Designing a minibinder for a bacterial DUF1893 domain-containing protein

Target sequence: MRHTLELYHGEDLLFCSDGKWLYPLFELEKYLEKPGLEKGDLLVKDKIIGRAAALILVHLGIRNVRAGVLSKPGKDVLLNHGVTYSFEKLVERILCRTEKMLQNEINPEAGYKTINDLIHQNENK

Starting binder sequence: NDEDEIRARVYVRTNDDGDLVVVIVVYPPDEGYMNEVYDIIMAVDDYFAQSDEEYKYEVEIYLL

Here is the predicted structure of the unmutated complex.
């Protein structure tokens, strides 16, 4: 895939981002505020999906996901919330600071809030 | 030149079931390097896919 994150309706590319870290998901959030979008019909392709990305995607109402790399914690989130998913490669874990912060988090709204608060903290600095 | 350099070290161990575990440790521990992490994972996967035998292996990634 050419971009870090891509949004499709069928074969039509509606949105894409080459942003770093989790920022593409928040760019996607702003895009999804547009009226008339059927979120259940949309497919998100993301290069790397861990627990944090999965929780945010569920919060955004995305029901179809294609991962480049999917971690097992990310898969558990998608599966537990009934999201249709596929992947190129499944990995046991991706351990980094945000994944540690959310290592026991199962609630999409709490996960989203934690990361959203962190991002706004960085913007104020 | 060295200011943006990342390093990756790849290790192999076995788990309790006897399967290979490929451990990728990325330095510096910066989540902004996930595109590079993706490329490393896919290169490792391509390496094992070229084997004459089907290896069952797991992957763990650390940015610590």
């Amino acid at each position: 895939m050419r971009h870090t994150l891509e949004l499709y309706h069928g074969e039509d590319l509606l949105f894409c981002s080459d942003g770093k870290w989790l920022y593409p998901l928040f760019e996607l959030e702003k895009y999804l505020e547009k009226p008339g979008l059927e979120k259940g019909d949309l497919l998100v392709k993301d290069k790397i999906i861990g627990r944090a990305a999965a929780l945010i995607l569920v919060h955004l109402g995305i029901r179809n996901v294609r991962a480049g790399v999917l971690s097992k914690p990310g898969k558990d989130v998608l599966l537990n919330h009934g999201v249709t998913y596929s992947f190129e490669k499944l990995v046991e874990r991706i351990l980094c600071r945000t994944e540690k912060m959310l290592q026991n988090e199962i609630n999409p709204e709490a996960g989203y809030k934690t990361i959203n608060d962190l991002i706004h903290q960085n913007e104020n600095k | 030149n060295d200011e943006d350099e990342i390093r990756a070290r790849v290790y192999v161990r076995t788990n309790d079931d006897g399967d290979l575990v490929v451990v990728i440790v990325v330095y510096p521990p910066d989540e902004g390097y996930m595109n590079e992490v993706y490329d490393i994972i896919m290169a490792v996967d391509d390496y094992f896919a070229q084997s004459d035998e089907e290896y069952k292996y797991e992957v763990e990634i650390y940015l610590l």

All structures and binding effects described here are computed predictions, not measurements.

What do Y38→D and D45→Q do to the binder? Predicted binding is weaker. In the parent sequence, helix residue Y38 lies against target K47, I48, G68 and V69 and hydrogen-bonds to E88, while D45 forms a salt bridge with target K89. The variant has no reliable pose, but a small, charged aspartate probably cannot replace the tyrosine ring.

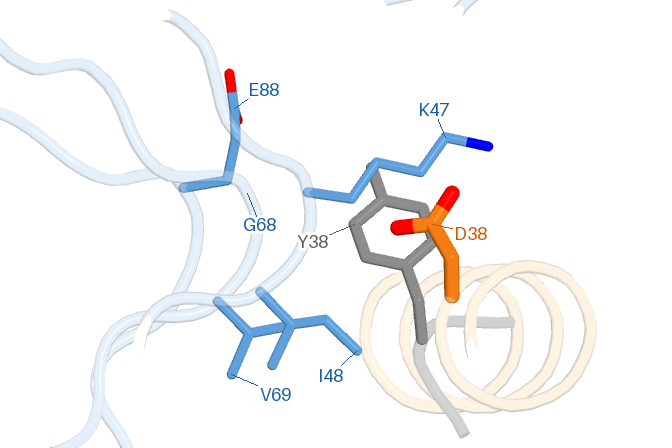
Y38→D beside target K47, I48, G68, V69 and E88, with the old side chain gray, the new one orange and the target's residues blue. Throughout, dashed lines are the polar contacts of just the one model drawn; the discussion ignores those that don't recur across predictions.

How do E31→K, E60→R and L63→Y fare? They are expected to reduce affinity. Binder loop residue E31 hydrogen-bonds to target W21, R97 and T98, and on the binder's strand E60 touches R93 and L63 touches C96. The new pose is uncertain, though positive charges near target arginines may be unwelcome.

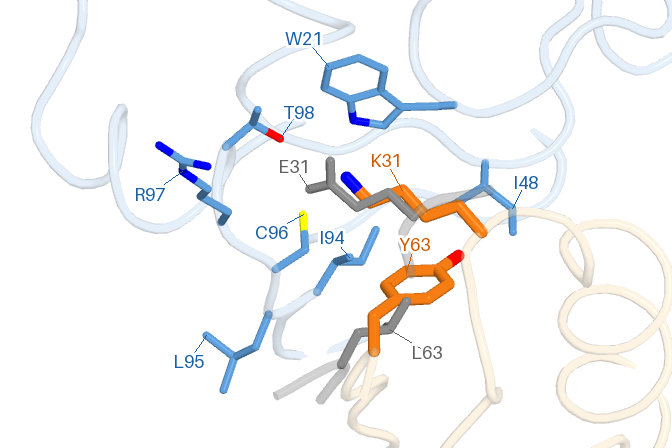
E31→K and L63→Y near target W21, L95, C96, R97 and T98.

What about E31→Q, V37→A and Y62→M? This variant is less likely to bind, by the model, and cannot be placed confidently. Glutamine removes E31's charge, alanine offers less surface to target I48, and methionine replaces a ring resting on target L95. Any of these could contribute.

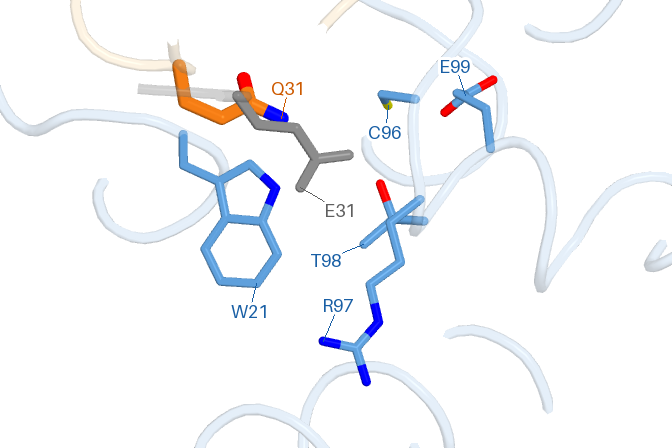
E31→Q near target W21, C96, R97 and T98.

What follows from M42→D, D45→L, V59→Q and I61→W? The modelled interaction gets much weaker, with no dependable pose. Binder V59 and I61 pair through their backbones with the target's strand and pack against V91, with I61 also reaching I94. A polar glutamine and a bulky tryptophan may suit that nonpolar surface poorly, though the helix mutations beside target K89 cloud the picture.

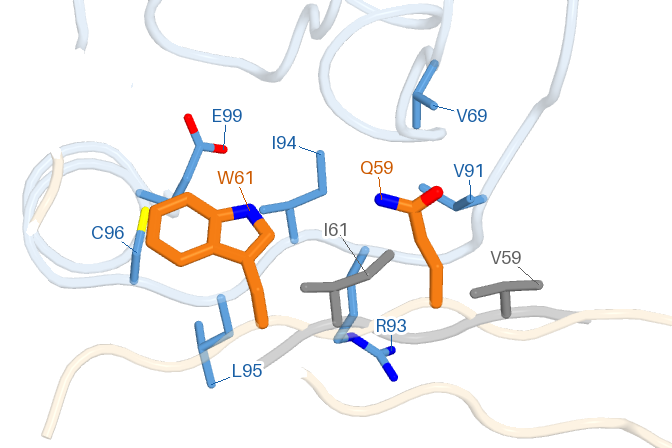
I61→W and V59→Q, overlaid on the parent's pose, near target V91, R93, I94 and L95.

How does the binder respond to N35→A, M42→N, I61→R and Y62→F? The set is computed to be unfavorable. Alanine cannot make N35's hydrogen bond to target T4, and arginine brings charge to a position facing V91 and I94. M42 only grazed the target, and phenylalanine retains a ring. With the pose unresolved, the cause stays open.

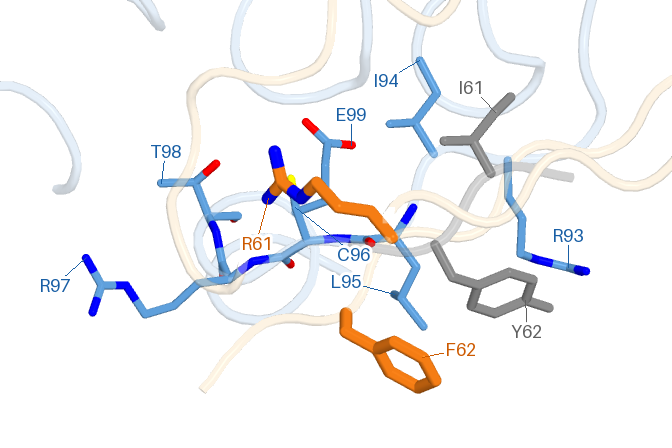
I61→R and Y62→F, overlaid on the parent's pose, near target R93, I94 and L95.

What comes of V37→I, Y57→L, V59→K and I61→M? Predicted binding weakens, and no clear pose emerges. Leucine gives up Y57's hydrogen bond to target K89. Lysine puts a charge where binder V59 met target V91, plausibly a larger disturbance than the nonpolar swaps at 37 and 61.

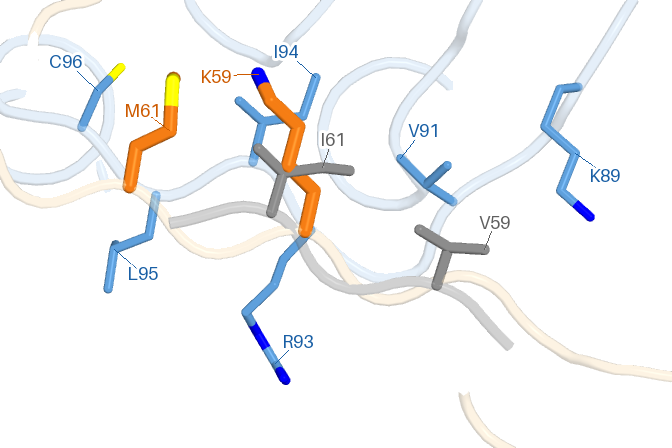
I61→M and V59→K, overlaid on the parent's pose, near target K89, V91, R93 and I94.

What happens with Y38→R, I41→H and E58→A? They are expected to reduce affinity sharply. Alanine removes a negative charge close to target E92, but the other mutations put polar groups where binder Y38 and I41 cover target V69. That may be the greater cost, although there is no trustworthy pose to check.

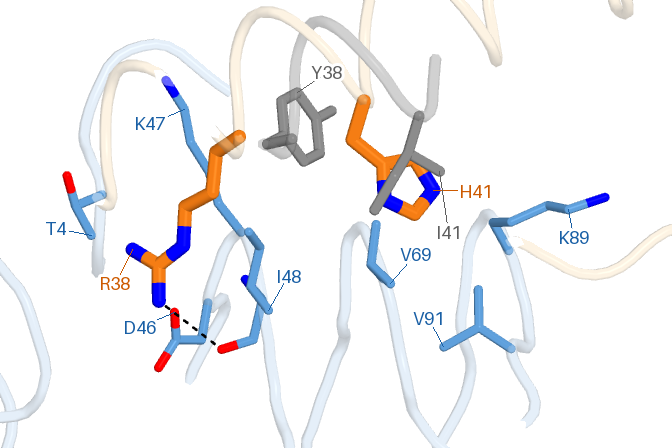
Y38→R and I41→H near target K47, I48, V69 and K89.

Where do M34→K, Y38→W, E60→K and Y62→R lead? The variant is far less likely to bind, by the model, and its placement is uncertain. Positive charges replace binder residues touching target I48, R93 and L95, which could bring repulsion and poorer packing. Tryptophan also lacks the hydroxyl that Y38 offers target E88.

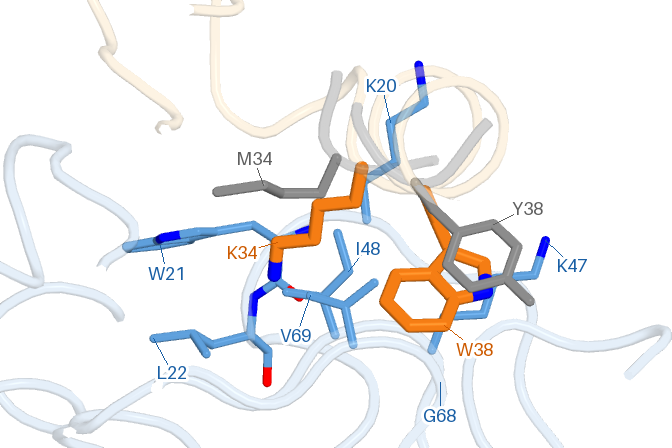
Y38→W and M34→K, overlaid on the parent's pose, near target W21, K47, I48 and V69.

What is the effect of P28→R and I41→V? Predicted binding is stronger, and this becomes the parent sequence. Binder V41 keeps the contact with target V69 and adds K89, while position 28 has no lasting target contact before or after. Binder Y33 now meets W21 and M34 reaches T4, as the E31–W21 packing, N35–T4 hydrogen bond and Y38–K47 contact disappear. The smaller valine may let the helix settle differently, but neither mutation is tested alone.

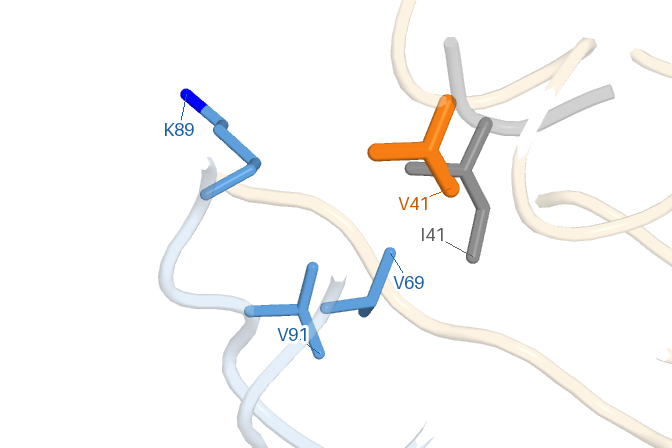
I41→V beside target V69, K89 and V91.

What do V59→G and I61→M bring? The modelled interaction becomes far weaker, without a convincing pose. Both binder residues faced target V91. Glycine has no side chain to pack there and makes a strand more flexible, which probably undermines pairing with the target; methionine may add to the loss.

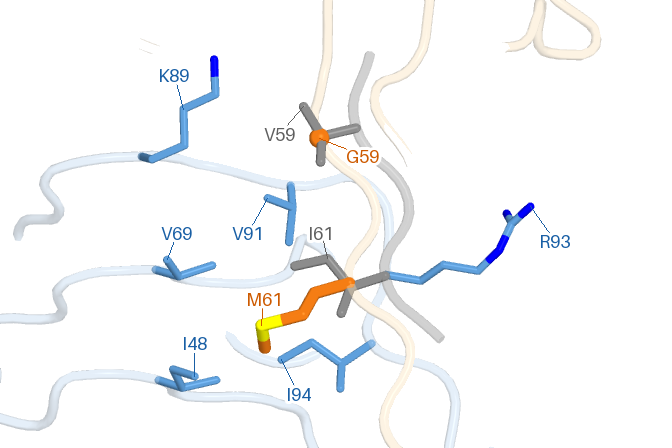
I61→M and V59→G near target V91, R93 and I94.

How do M34→L, V37→Y and V59→L play out? They are expected to enhance affinity, and all are carried forward. Binder L34 adds target W21 to its contacts with T4 and I48, and Y37 stays on I48. The pose shifts: L59 packs against I94 instead of V91, and its backbone pairs with R93 and L95 instead of E92. Binder D30 gains a salt bridge to K20, and E31 and G32 engage W21 as Y33 lets go. The benefit may come from this rearrangement as a whole.

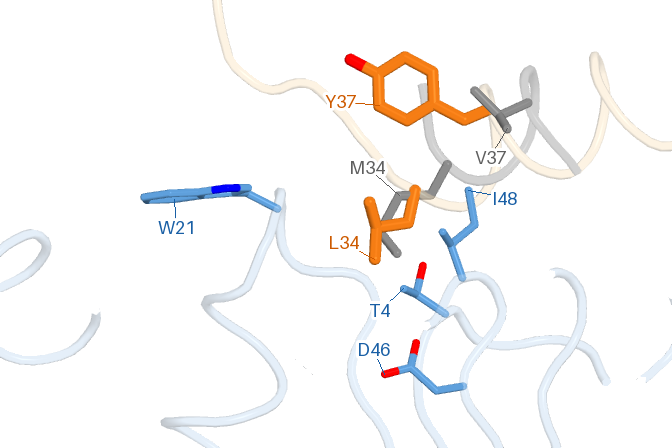
M34→L and V37→Y near target T4, W21 and I48.

What results from N35→P, D45→N, K56→R and E60→D? The combination is computed to be highly unfavorable, leaving the pose undetermined. Proline may distort the binder's helix where N35 touches target K47. Aspartate shortens E60, which now forms a salt bridge with target R93. Asparagine removes the charge facing K89, and arginine keeps a positive charge near target K72.

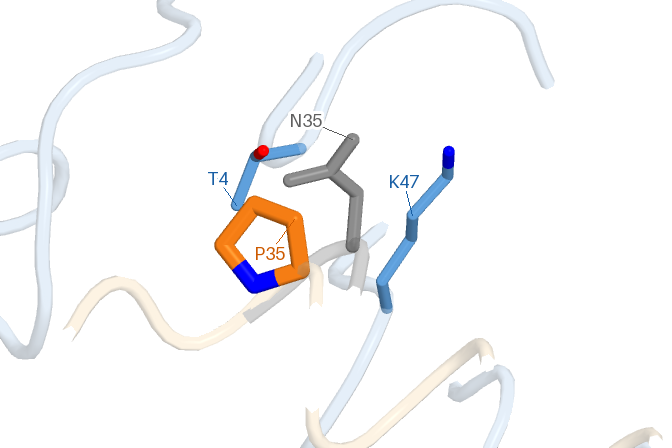
N35→P, overlaid on the parent's pose, near target T4 and K47.

And E31→L with N35→Q? Predicted binding is weaker. Binder Q35 still touches target K47 and adds a hydrogen bond to it, but L31 loses E31's contact with target W21, and L34 leaves W21 too. The looser hold on this tryptophan seems to outweigh the new bond.

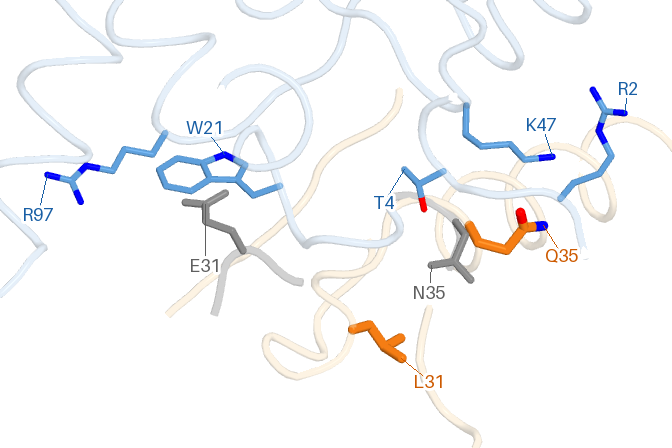
N35→Q and E31→L near target T4, W21 and K47.

What do Y37→V, D45→I, L59→V and L63→Q produce? The modelled interaction gets much stronger, giving a new parent sequence. Back as valines, binder residue 37 still touches target I48, and 59 covers V91 as well as I94 while keeping its backbone bonds. I45 packs against K89 without the old salt bridge, and position 63 stays clear of the target. Binder Y38 gains V69, M42 gains E88, and E31 takes over from G32 in backbone bonding to W21, while Y33 leaves G19 and K20. Better nonpolar packing is a plausible explanation, though no mutation can be singled out.

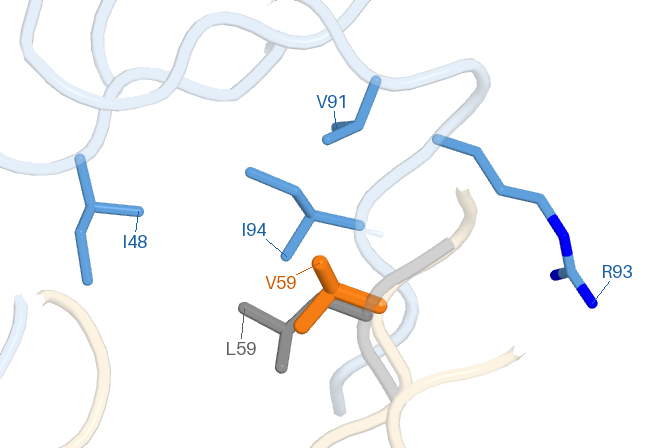
L59→V near target I48, V91, R93 and I94.

How about K56→L, Y57→F, E58→L and I61→N? This binder is much less likely to bind, by the model, and has no well-defined pose. Leucine at 56 removes a like charge near target K72, but leucine at 58 forfeits a salt bridge to R93. Binder Y57 and I61 make backbone bonds to E92 and L95, and asparagine's low preference for strands may loosen that pairing.

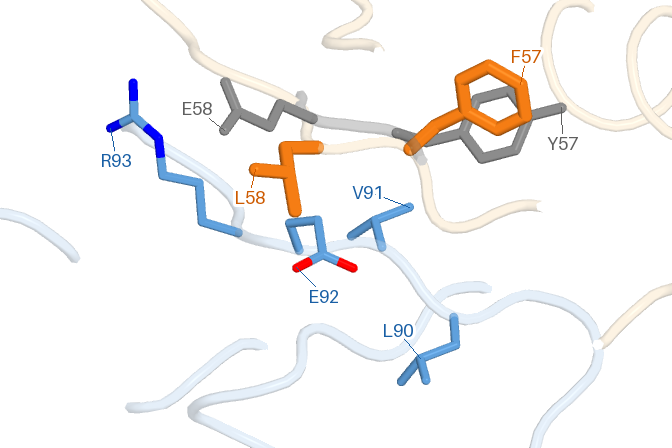
E58→L and Y57→F, overlaid on the parent's pose, near target V91, E92 and R93.

What changes with N35→S, Y38→W and V59→A? Predicted binding is far weaker. Binder S35 preserves the hydrogen bond to target K47. W38 still touches K47, I48 and G68 but loses V69 and the hydrogen bond to E88, and A59 keeps its backbone bonds but no longer reaches V91 or I94. Backbone pairing apparently needs well-fitted side chains around it.

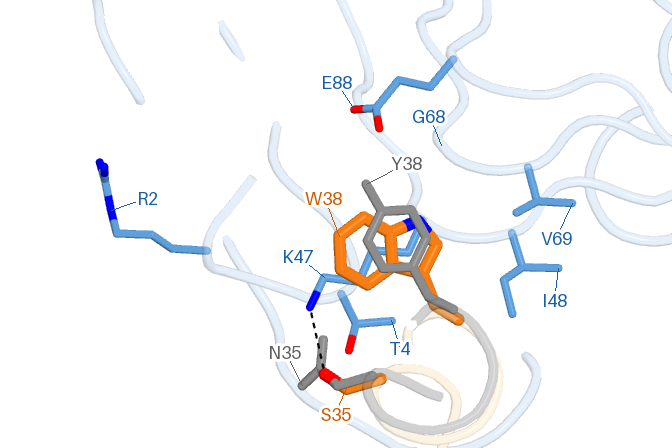
Y38→W and N35→S near target K47, I48, G68, V69 and E88.

The best design comes from the step that introduced D45→I. It differs from the start by P28→R, M34→L, I41→V, D45→I and L63→Q, with a confidently modelled interface and much stronger predicted binding.

Final binder sequence: NDEDEIRARVYVRTNDDGDLVVVIVVYRPDEGYLNEVYDIVMAVIDYFAQSDEEYKYEVEIYQL

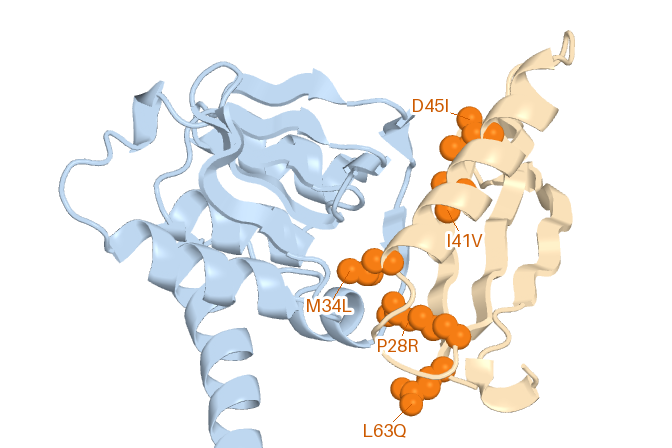
The final complex, with the target pale blue, the binder pale orange and side chains that differ from the start as orange spheres.

So what does this target want from a binder? The predictions favor a strand whose backbone, at positions 57, 59 and 61, pairs with target E92, R93 and L95. They favor valine at 59 to cover V91 and I94, with leucine also tolerated, and glutamates at 58 and 60 for R93. On the helix, they favor Y38, spanning target K47, I48, G68 and V69 and bonding to E88, among nonpolar L34, V37, V41, M42 and I45. Binder N35 hydrogen-bonds to K47 and D46 supplies a salt bridge to K89, while in the loop D30 pairs with K20 and E31 holds W21.

The predictions argue against replacing E31, Y38 or I61, putting a tiny or polar residue at 59, placing proline in the helix, or adding positive charge near R93. These preferences are inferred from mutations made in groups, so each is less certain than the pattern as a whole.